# Tuning an antibody against precorrin-2 dehydrogenase

The target is precorrin-2 dehydrogenase from Pseudomonadota, possibly just one domain of it: MDHLPIFCQLRDRDCLIVGGGDVAERKARLLLEAGARLTVNALTFIPQFTVWANEGMLTLVEGPFDETLLDSCWLAIAGRSQPLTTIPSGDRSH

The starting design is an antibody Fv, with each chain numbered sequentially: VH: QVHLQQSGAELLRPGTSVKMSCKASGYTSKYDYIGWTKQRPGHGLEWIGDIHPEYGYTNYNEKFKGKATLTADKSSSTAYMQFSSLTSEDSAIYYCARNLVAVLPGPTYDYWGQGTSVTVSS VL: DIILTQDELSNPVTSGESVSISCRSSKSVEGYGGRNLLNWFLQRPGQSPQLLIYLASNRYSGVSDRFSGSGSGTDFTLEISRVKAEDVGVYYCQQSLGGLPTFGGGTKLEIK

This is the structural model for those sequences.
């Protein structure tokens, strides 16, 4: 088995999704249901993201990937069809 | 720089309708909603609803459902609000404002139009 | 519906004093991720409202550091230090929970 399933408590954790398409939307929905403090960074967003942002459920960062967003996030997820592993931020110096 | 230009003052009779406009110019994100508020003397600010000009999504204060209709023409960057069945209680200043959802979560209105004064004669 | 209650100031304010303006919500305005979705506006006489504070405590771009916001849940305060004549107007709090905003009744600031 090349993968290890884990269970994470995400309530009020800072999470980042990179991508604004259909895959990102499905992942965002799961993170929001878990209570995460979600930021989504993408060049463009499908309409559902604007609905969530207007409801105050997440923050959008329009533009190319901004690596500085990783400094403050506990979990970052790629919003593409390809699976990515969790990238924990262990050091929050500075 | 964003600028919101609203249509001019209106003098109307009870029972009629009015349609007012809010034209956006300068840089705007296609993800921003345009919100509408009512201000009567002694009543403060009252949120009517908002519209997403690109996709046509609308949200209404329940108090104004059936009374207000929000539309937009994205080709002209113009949002519209129509009020029906006017009464003296509809005499107010109406503002449009931009909610910059691509920067701030939730309705947070950073740019406001100059207001449209509506007077409904008794 | 979330009702925001703002108290009236009991006295006109002397120029140079500090003043506190309160906003009380009928229920918590804390949204997803623990953010307090509470904004403050100033409407000067004859003008459109202008944004001062967002997310309870963040000053909007270009707003003087004499303005500061605080509070959480249901109780919020706008502090204005060294009040000036240009601060005269009506201050409104506004909540954004669920994308269905409501405004407080406003607090009028006058200088004697």
């Amino acid at each position: 088995m090349d993968h290890l399933p884990i269970f994470c408590q995400l309530r009020d954790r800072d999470c980042l999704i990179v991508g604004g398409g259909d895959v990102a939307e499905r992942k965002a929905r799961l993170l929001l249901e878990a209570g995460a403090r979600l930021t989504v960074n993408a060049l463009t967003f499908i309409p559902q993201f604007t609905v969530w942002a207007n409801e105050g459920m997440l923050t959008l960062v329009e533009g190319p990937f901004d690596e500085t967003l990783l400094d403050s996030c506990w979990l970052a997820i790629a919003g593409r069809s390809q699976p990515l592993t969790t990238i924990p931020s262990g050091d929050r110096s500075h | 720089q964003v600028h919101l230009q609203q249509s001019g003052a209106e003098l109307l009779r009870p029972g009629t309708s009015v349609k007012m406009s809010c034209k956006a110019s300068g840089y705007t994100s296609k993800y921003d909603y345009i919100g509408w508020t009512k201000q009567r003397p002694g009543h403060g600010l009252e949120w009517i609803g908002d519209i997403h000009p690109e996709y046509g999504y609308t949200n209404y204060n329940e108090k104004f459902k059936g009374k207000a209709t929000l539309t937009a023409d994205k080709s002209s960057s113009t949002a519209y609000m129509q009020f029906s069945s006017l009464t003296s209680e509809d005499s107010a200043i109406y503002y449009c404002a931009r909610n910059l959802v691509a920067v701030l979560p939730g309705p947070t209105y950073d740019y406001w139009g100059q207001g449209t004064s509506v007077t409904v004669s008794s | 519906d979330i009702i925001l209650t703002q108290d009236e100031l009991s006295n006109p304010v002397t120029s140079g004093e500090s003043v506190s303006i309160s906003c009380r919500s009928s229920k918590s305005v804390e949204g997803y991720g623990g953010r307090n979705l509470l904004n403050w506006f100033l409407q000067r006489p004859g003008q459109s409202p202008q944004l001062l504070i967002y997310l309870a405590s963040n000053r909007y771009s270009g707003v003087s550091d004499r303005f500061s916001g605080s509070g959480s849940g249901t109780d919020f305060t706008l502090e204005i230090s060294r009040v000036k004549a240009e601060d005269v107007g009506v201050y409104y709090c506004q909540q954004s929970l669920g994308g269905l905003p409501t405004f407080g009744g406003g607090t009028k600031l006058e200088i004697k």

All structures and binding effects here are computed, and it would take experiments to confirm them.

## Trial 1: Light-chain Y32R

The light-chain mutation Y32R, in CDR-L1, leaves predicted binding about the same. The original tyrosine rests against the target's Leu32 and Met57. Arginine keeps both contacts, reaches Ala36 and donates a hydrogen bond to the backbone of target Leu32. Its long carbon stem can apparently stand in for the ring, but the extra contacts bring no clear benefit, so the starting design remains the running best.

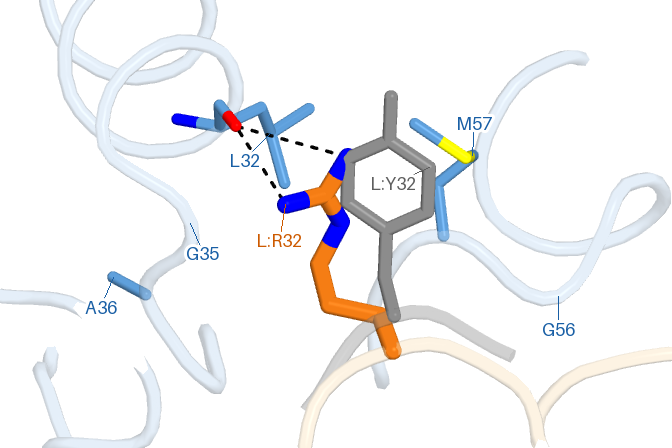
Light-chain Y32R near target Leu32, Ala36 and Met57, with the old side chain in gray, the new one in orange and target residues in blue. Each close-up shows one of several predicted models, with close polar atoms joined by dashes; a bond that most other predictions lack is treated as absent in the text.

## Trial 2: Heavy-chain D50R

With D50R in the heavy chain's CDR-H2, predicted binding is far weaker. Asp50 forms a hydrogen bond with Asn54, on a target helix, and heavy-chain Tyr33, Asn99 and Val101 gather around that same asparagine. The arginine variant cannot be placed on the target with confidence. A plausible reading is that a long, positive hydrogen-bond donor cannot replace a short acceptor in such close quarters. Asp50 stays.

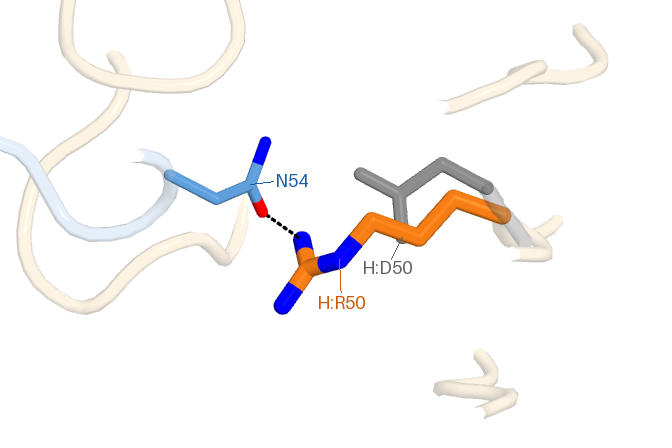
Heavy-chain D50R beside target Asn54.

## Trial 3: Light-chain G33Y and G99H

Two light-chain mutations, G33Y in CDR-L1 and G99H in CDR-L3, together make the modelled interaction much weaker. Gly33 uses its backbone to hydrogen-bond with target Arg37, while Gly99 just grazes Asn54 and Glu55. After the change, no reliable binding arrangement emerges. Putting a ring where there was no side chain could crowd the interface or reshape either loop, but the pair does not reveal which mutation is responsible. Both are dropped.

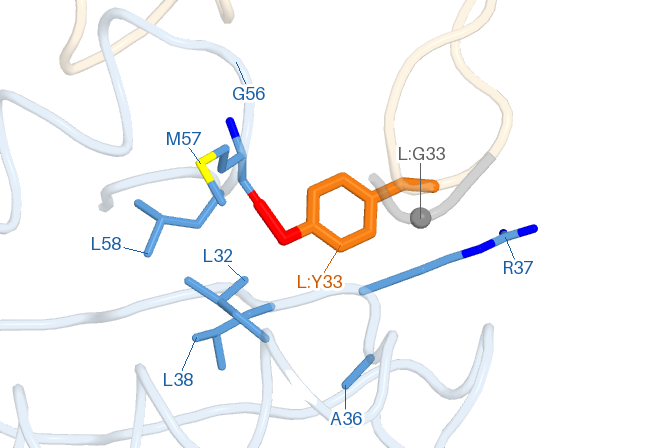
Light-chain G33Y, with nearby target residues including Arg37, Leu38, Met57 and Leu58.

## Trial 4: Light-chain Y32D

Light-chain Y32D is computed to be roughly neutral. The short, negative aspartate gives up the tyrosine's contact with target Leu32 and only brushes Met57. Since an aromatic, a basic and an acidic residue all perform similarly here, this side chain's packing probably contributes little. The running best keeps its tyrosine.

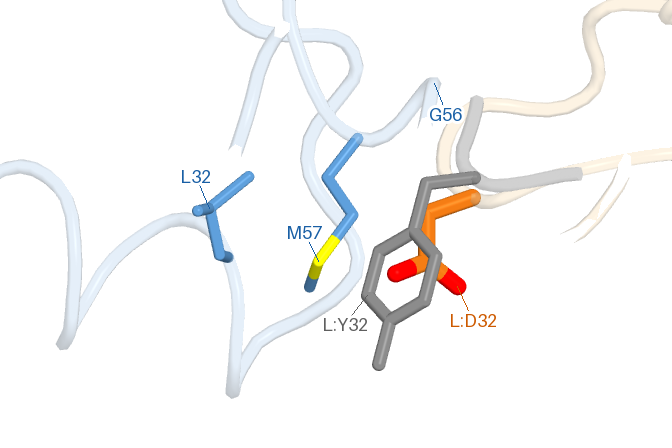
Light-chain Y32D near target Leu32, Gly56 and Met57.

## Trial 5: Heavy-chain P105F and G106K

Combining P105F and G106K in the heavy chain's CDR-H3 is computed to be strongly unfavorable. Pro105 lies against target Gly56, and Gly106 makes a backbone-to-backbone hydrogen bond with Ala53, near the end of the helix. The double mutant has no trustworthy docked structure.

Proline restricts a backbone, while glycine permits turns that other residues find difficult. Replacing both with large side chains may destroy the shape that lets this loop approach so closely, though their separate effects are unknown. Neither is kept.

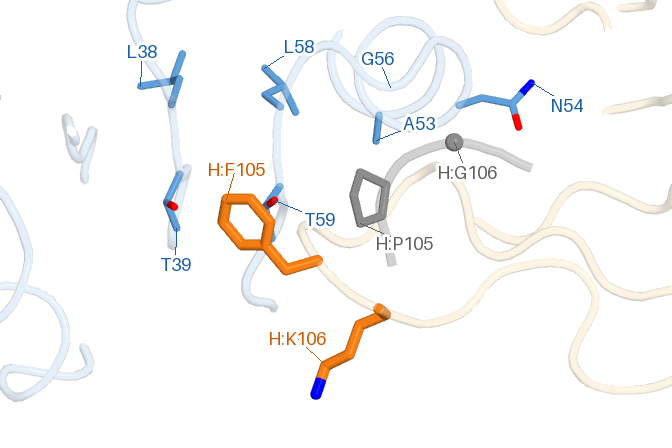
Heavy-chain P105F and G106K, with the variant laid onto the earlier design's pose near target Ala53, Asn54 and Gly56.

## Trial 6: Light-chain G98K

Predicted binding hardly moves with light-chain G98K, in CDR-L3. Gly98 sits at the edge of contact with target Glu55, and the lysine does too. Opposite charges might be expected to pair up, but no salt bridge forms in the model. Being near an acid is evidently not enough, and the running best is unchanged.

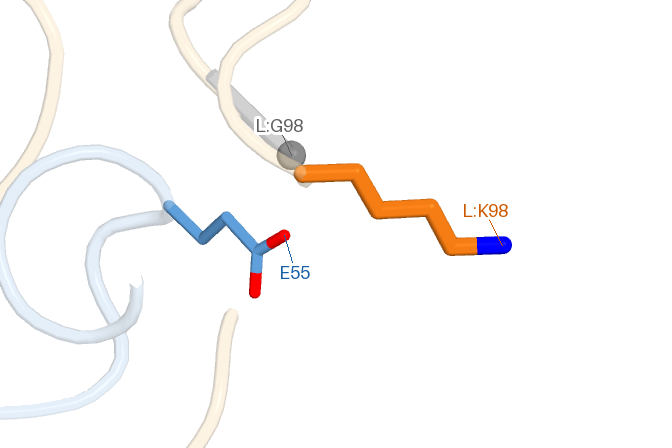
Light-chain G98K near target Glu55.

## Trial 7: Heavy-chain V103K

Heavy-chain V103K, in CDR-H3, makes the modelled interaction stronger. Valine only skims Thr59 and Leu60 on a target strand, and lysine does the same, so the contacts do not explain the gain. One possibility is that a polar side chain suits this lightly engaged position better than a greasy, branched one. The Lys103 design becomes the running best.

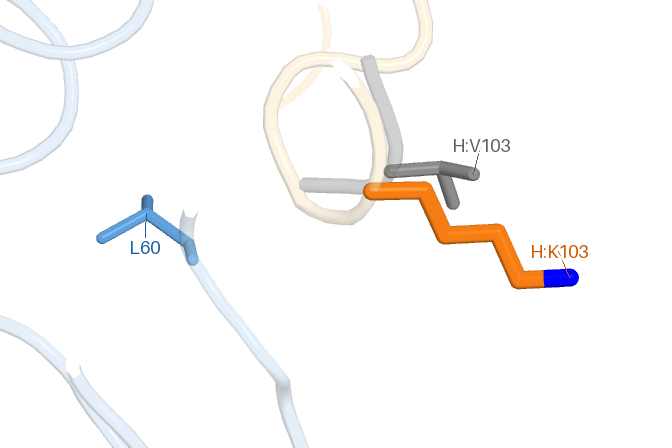
Heavy-chain V103K near target Leu60.

## Trial 8: Heavy-chain A102Y

Next door in CDR-H3, heavy-chain A102Y weakens predicted binding. Alanine makes only glancing contact with the target strand at Leu60, Val61 and Glu62. Tyrosine settles against Leu60 and adds a hydrogen bond between their backbones, which looks like an improvement and leaves the loss unexplained. Accommodating the ring may carry a cost elsewhere in the loop. The running best retains Ala102.

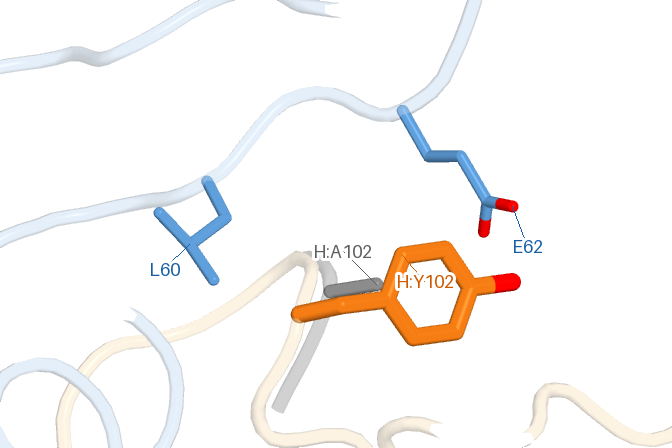
Heavy-chain A102Y near target Leu60 and Glu62.

## Trial 9: Heavy-chain P105E and light-chain G98E

When heavy-chain P105E is paired with light-chain G98E, predicted binding is much weaker. In the running best, Pro105 sits against target Gly56, and Gly98 now has a backbone hydrogen bond with the backbone of target Glu55. In the variant, heavy-chain Glu105 lies against target Thr59 instead, and light-chain Glu98 loses that bond and scarcely reaches Glu55. Light-chain Tyr32 regains contact with target Leu32, which is not enough to compensate.

Losing the proline's rigidity and bringing an acid toward Glu55 are both plausible costs, but this trial cannot separate them. The pair is discarded.

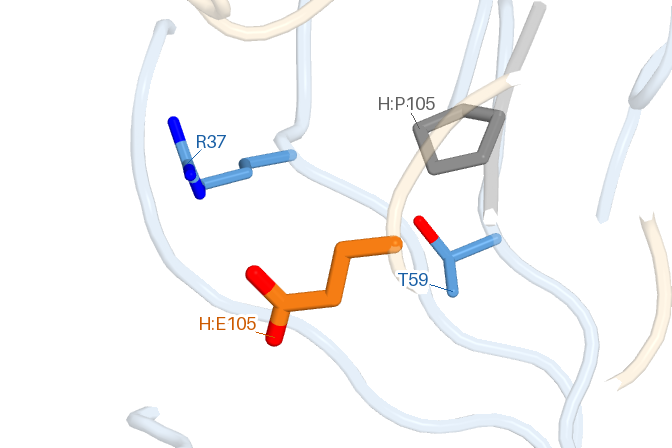
Heavy-chain P105E, with the old binder laid onto the new pose, near target Arg37 and Thr59.

## Trial 10: Heavy-chain Y57E

The modelled interaction is essentially unchanged by heavy-chain Y57E, in CDR-H2. The tyrosine ring covers Pro47 and Val51 on the target helix, whereas glutamate keeps only a faint touch on Val51. Elsewhere, heavy-chain Pro105 picks up contact with target Thr59. Either the ring matters less than its snug fit suggests, or that adjustment offsets its loss. With nothing gained, Tyr57 stays.

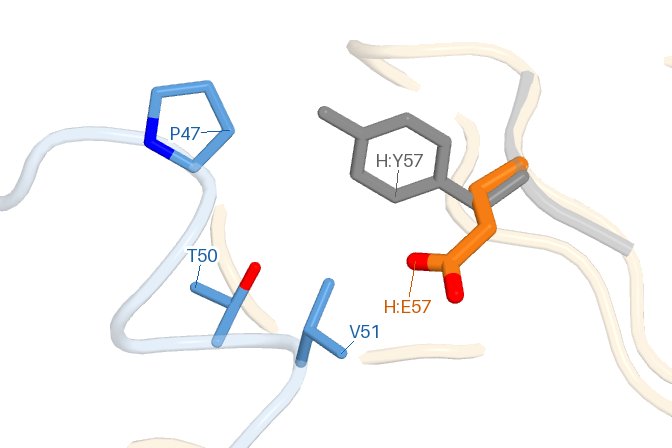
Heavy-chain Y57E beside target Pro47, Thr50 and Val51.

## Trial 11: Heavy-chain K103S

Heavy-chain K103S is computed to make little difference. Serine, like lysine, stays at the fringe of target Thr59 and Leu60. This helps interpret trial 7: if a small, uncharged residue does about as well, the gain probably does not depend on lysine's charge or reach. Replacing valine with something polar fits both results. Lys103 remains in the running best.

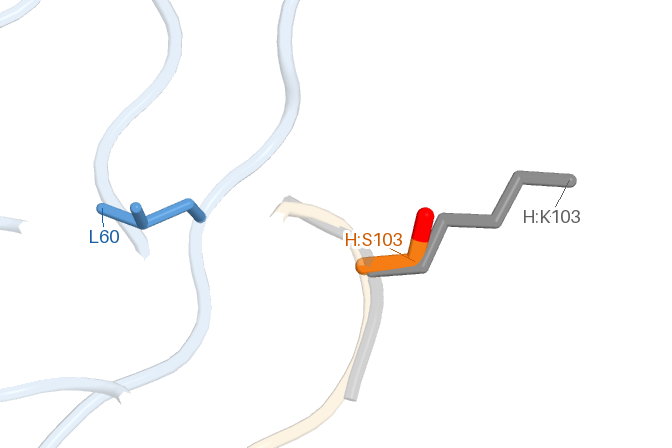
Heavy-chain K103S near target Leu60.

## Trial 12: Heavy-chain Y55R

Predicted binding is weaker with heavy-chain Y55R, in CDR-H2. Arginine still leans on target Pro47, as the tyrosine does, but other heavy-chain contacts suffer. Tyr33 comes away from target Thr50, and Asp50 loses its hydrogen bond to Asn54, while Pro105 gains contact with Thr59.

Aromatic rings stack well on proline, and this one may help seat the neighboring loops along the helix in a way that a flexible arginine cannot. Tyr55 is retained.

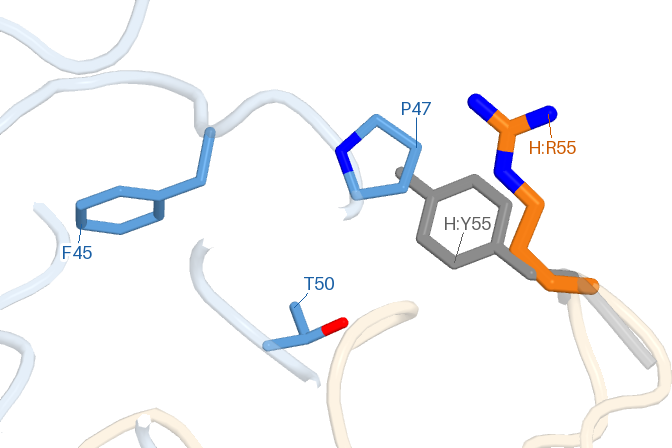
Heavy-chain Y55R near target Phe45, Pro47 and Thr50.

## Trial 13: Heavy-chain H52L

Also in CDR-H2, heavy-chain H52L is computed to be favorable. Histidine and leucine both sit against target Thr50. Leucine may suit the threonine's methyl group better, since it has no polar atoms that need partners when buried.

The rest of the interface shifts too, so the cause may not be purely local. Light-chain Tyr32 recovers contact with target Leu32, and light-chain Arg35 gains a hydrogen bond to the backbone of target Leu38. Meanwhile, heavy-chain Ser29 loses a hydrogen bond to target Glu62, and heavy-chain Pro105 eases away from Gly56. Leu52 joins Lys103 in the running best.

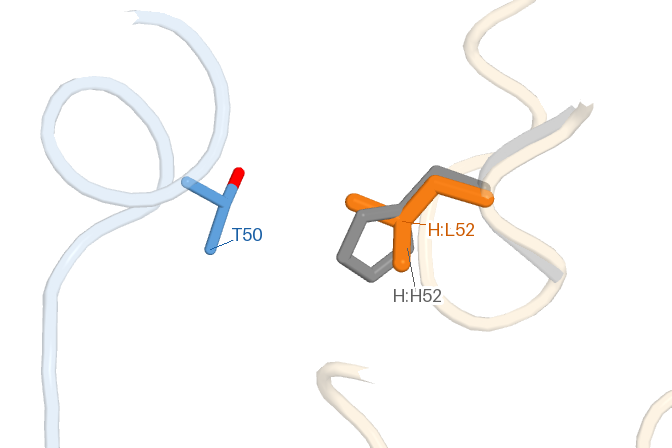
Heavy-chain H52L beside target Thr50.

## Trial 14: Heavy-chain P105K

The modelled interaction gets weaker with heavy-chain P105K. At this stage the proline only lightly touches target Ala53, Gly56, Leu58 and Thr59, and lysine keeps just the marginal contact with Thr59. More telling is that neighboring Gly106 loses its backbone hydrogen bond with target Ala53.

In the light chain, Arg35 loses its bond to target Leu38, although Gly98 regains its backbone bond with Glu55 and Glu30 moves away from the similarly charged target Asp12. With position 105 changed alone, the result suggests that proline matters mainly for shaping CDR-H3. It stays in place.

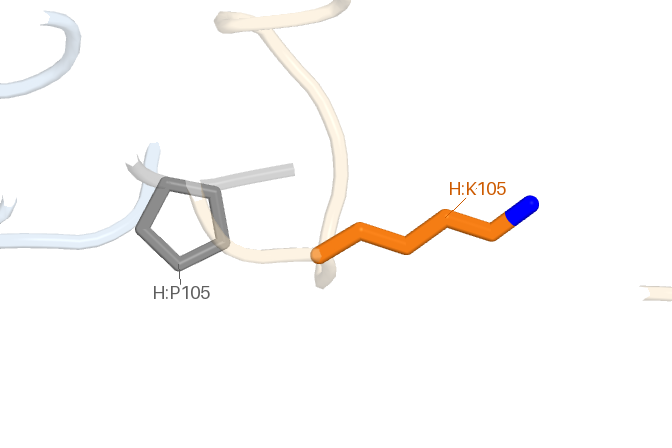
Heavy-chain P105K, with the old binder laid onto the new pose and no target residue close enough to be drawn.

## Trial 15: Light-chain Y32P and G33T

Making Y32P and G33T together in the light chain's CDR-L1 strengthens predicted binding. Proline keeps the tyrosine's contact with target Met57 but lets go of Leu32. Threonine trades the glycine's backbone hydrogen bond to target Arg37 for contact with Leu58.

The charges around this loop also rearrange. Light-chain Glu30 leaves target Asp12 and forms a salt bridge with Arg37, while light-chain Arg35 no longer presses against that same positive residue. Light-chain Gly34 loses a backbone hydrogen bond to Asp12, but light-chain Gly98 bonds with target Glu55 again, and heavy-chain Pro105 returns to Gly56.

A stiffer loop that presents its charges better is a reasonable explanation, though neither mutation can be credited alone. Both enter the running best.

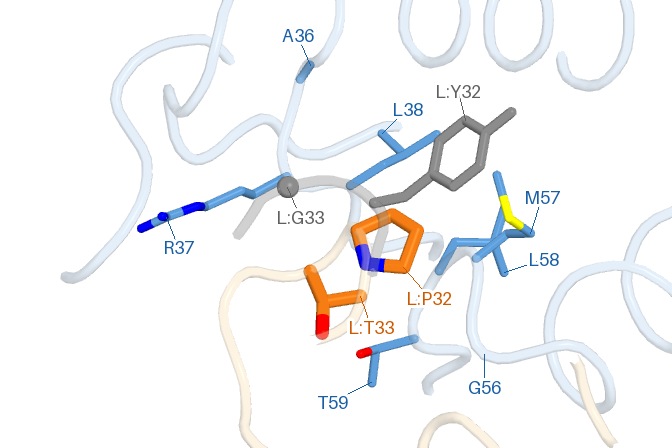
Light-chain Y32P and G33T near target Arg37, Met57 and Leu58.

## Trial 16: Heavy-chain G106P

Heavy-chain G106P, in CDR-H3, is computed to be unfavorable. Glycine's backbone hydrogen bond with target Ala53 disappears, and the proline rests against Asn54 instead. Heavy-chain Asn99 also loses its hydrogen bond to Asn54, and Pro105 loses contact with Gly56. Proline has no backbone NH to donate and cannot adopt many of glycine's conformations, either of which could account for the disruption. Gly106 is kept.

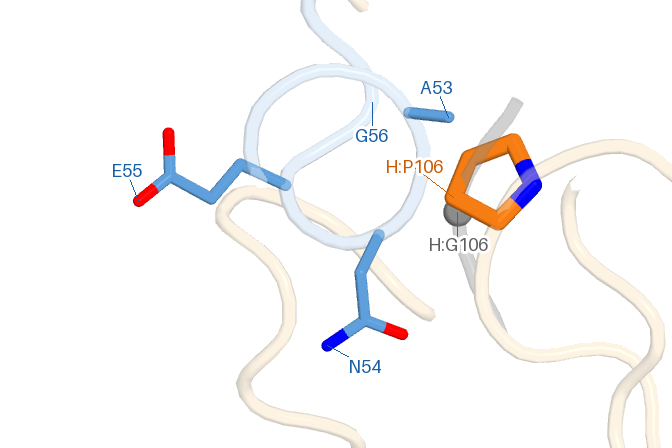
Heavy-chain G106P beside target Ala53, Asn54, Glu55 and Gly56.

## The final design

The best design overall is the one from trial 15, carrying heavy-chain H52L and V103K and light-chain Y32P and G33T. Its predicted binding is far stronger than that of the starting design, although the modelled interface is only moderately confident.

Its sequence is: VH: QVHLQQSGAELLRPGTSVKMSCKASGYTSKYDYIGWTKQRPGHGLEWIGDILPEYGYTNYNEKFKGKATLTADKSSSTAYMQFSSLTSEDSAIYYCARNLVAKLPGPTYDYWGQGTSVTVSS VL: DIILTQDELSNPVTSGESVSISCRSSKSVEGPTGRNLLNWFLQRPGQSPQLLIYLASNRYSGVSDRFSGSGSGTDFTLEISRVKAEDVGVYYCQQSLGGLPTFGGGTKLEIK

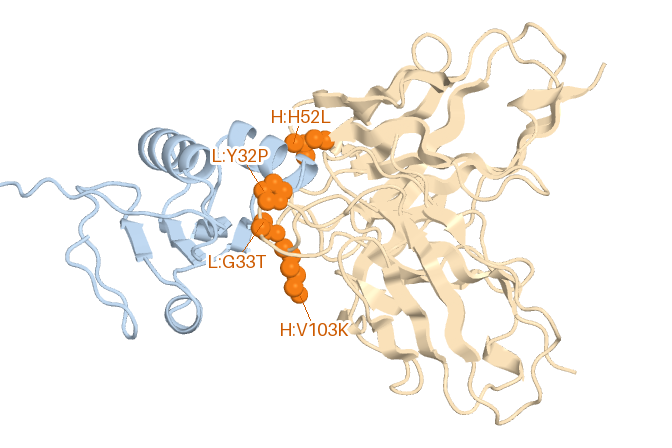
The final complex, with the target in pale blue, the binder in pale orange and the side chains that differ from the start as orange spheres.

## What this target wants from a binder

The predictions favor a binder centered on the target helix from Pro47 to Glu55. Target Asn54 takes hydrogen bonds from short polar side chains, heavy-chain Asp50 and Asn99, with Tyr33 and Val101 fitting against it and Thr50. Heavy-chain Tyr31 covers target Thr44, Phe45, Thr50 and Glu62, and bonds to the Phe45 backbone. Of these heavy-chain positions, only 50 is tested by mutation. Nearby, the models prefer tyrosine to arginine at heavy-chain 55 and leucine to histidine at 52, while the ring at 57 appears replaceable.

At the end of the helix, backbone shape seems to count most. The predictions favor heavy-chain Pro105 and Gly106 against target Gly56 and Ala53, with a small residue at 102 and a polar one at 103. In the light chain, they favor Pro32 and Thr33 as a pair against target Met57 and Leu58, with Glu30 meeting Arg37.

The computed results argue against arginine at heavy-chain 50, against replacing the CDR-H3 proline or glycine, and against putting rings at light-chain 33 and 99 together. They also give little reason to add a charge or a bulky side chain merely because there is target surface within reach.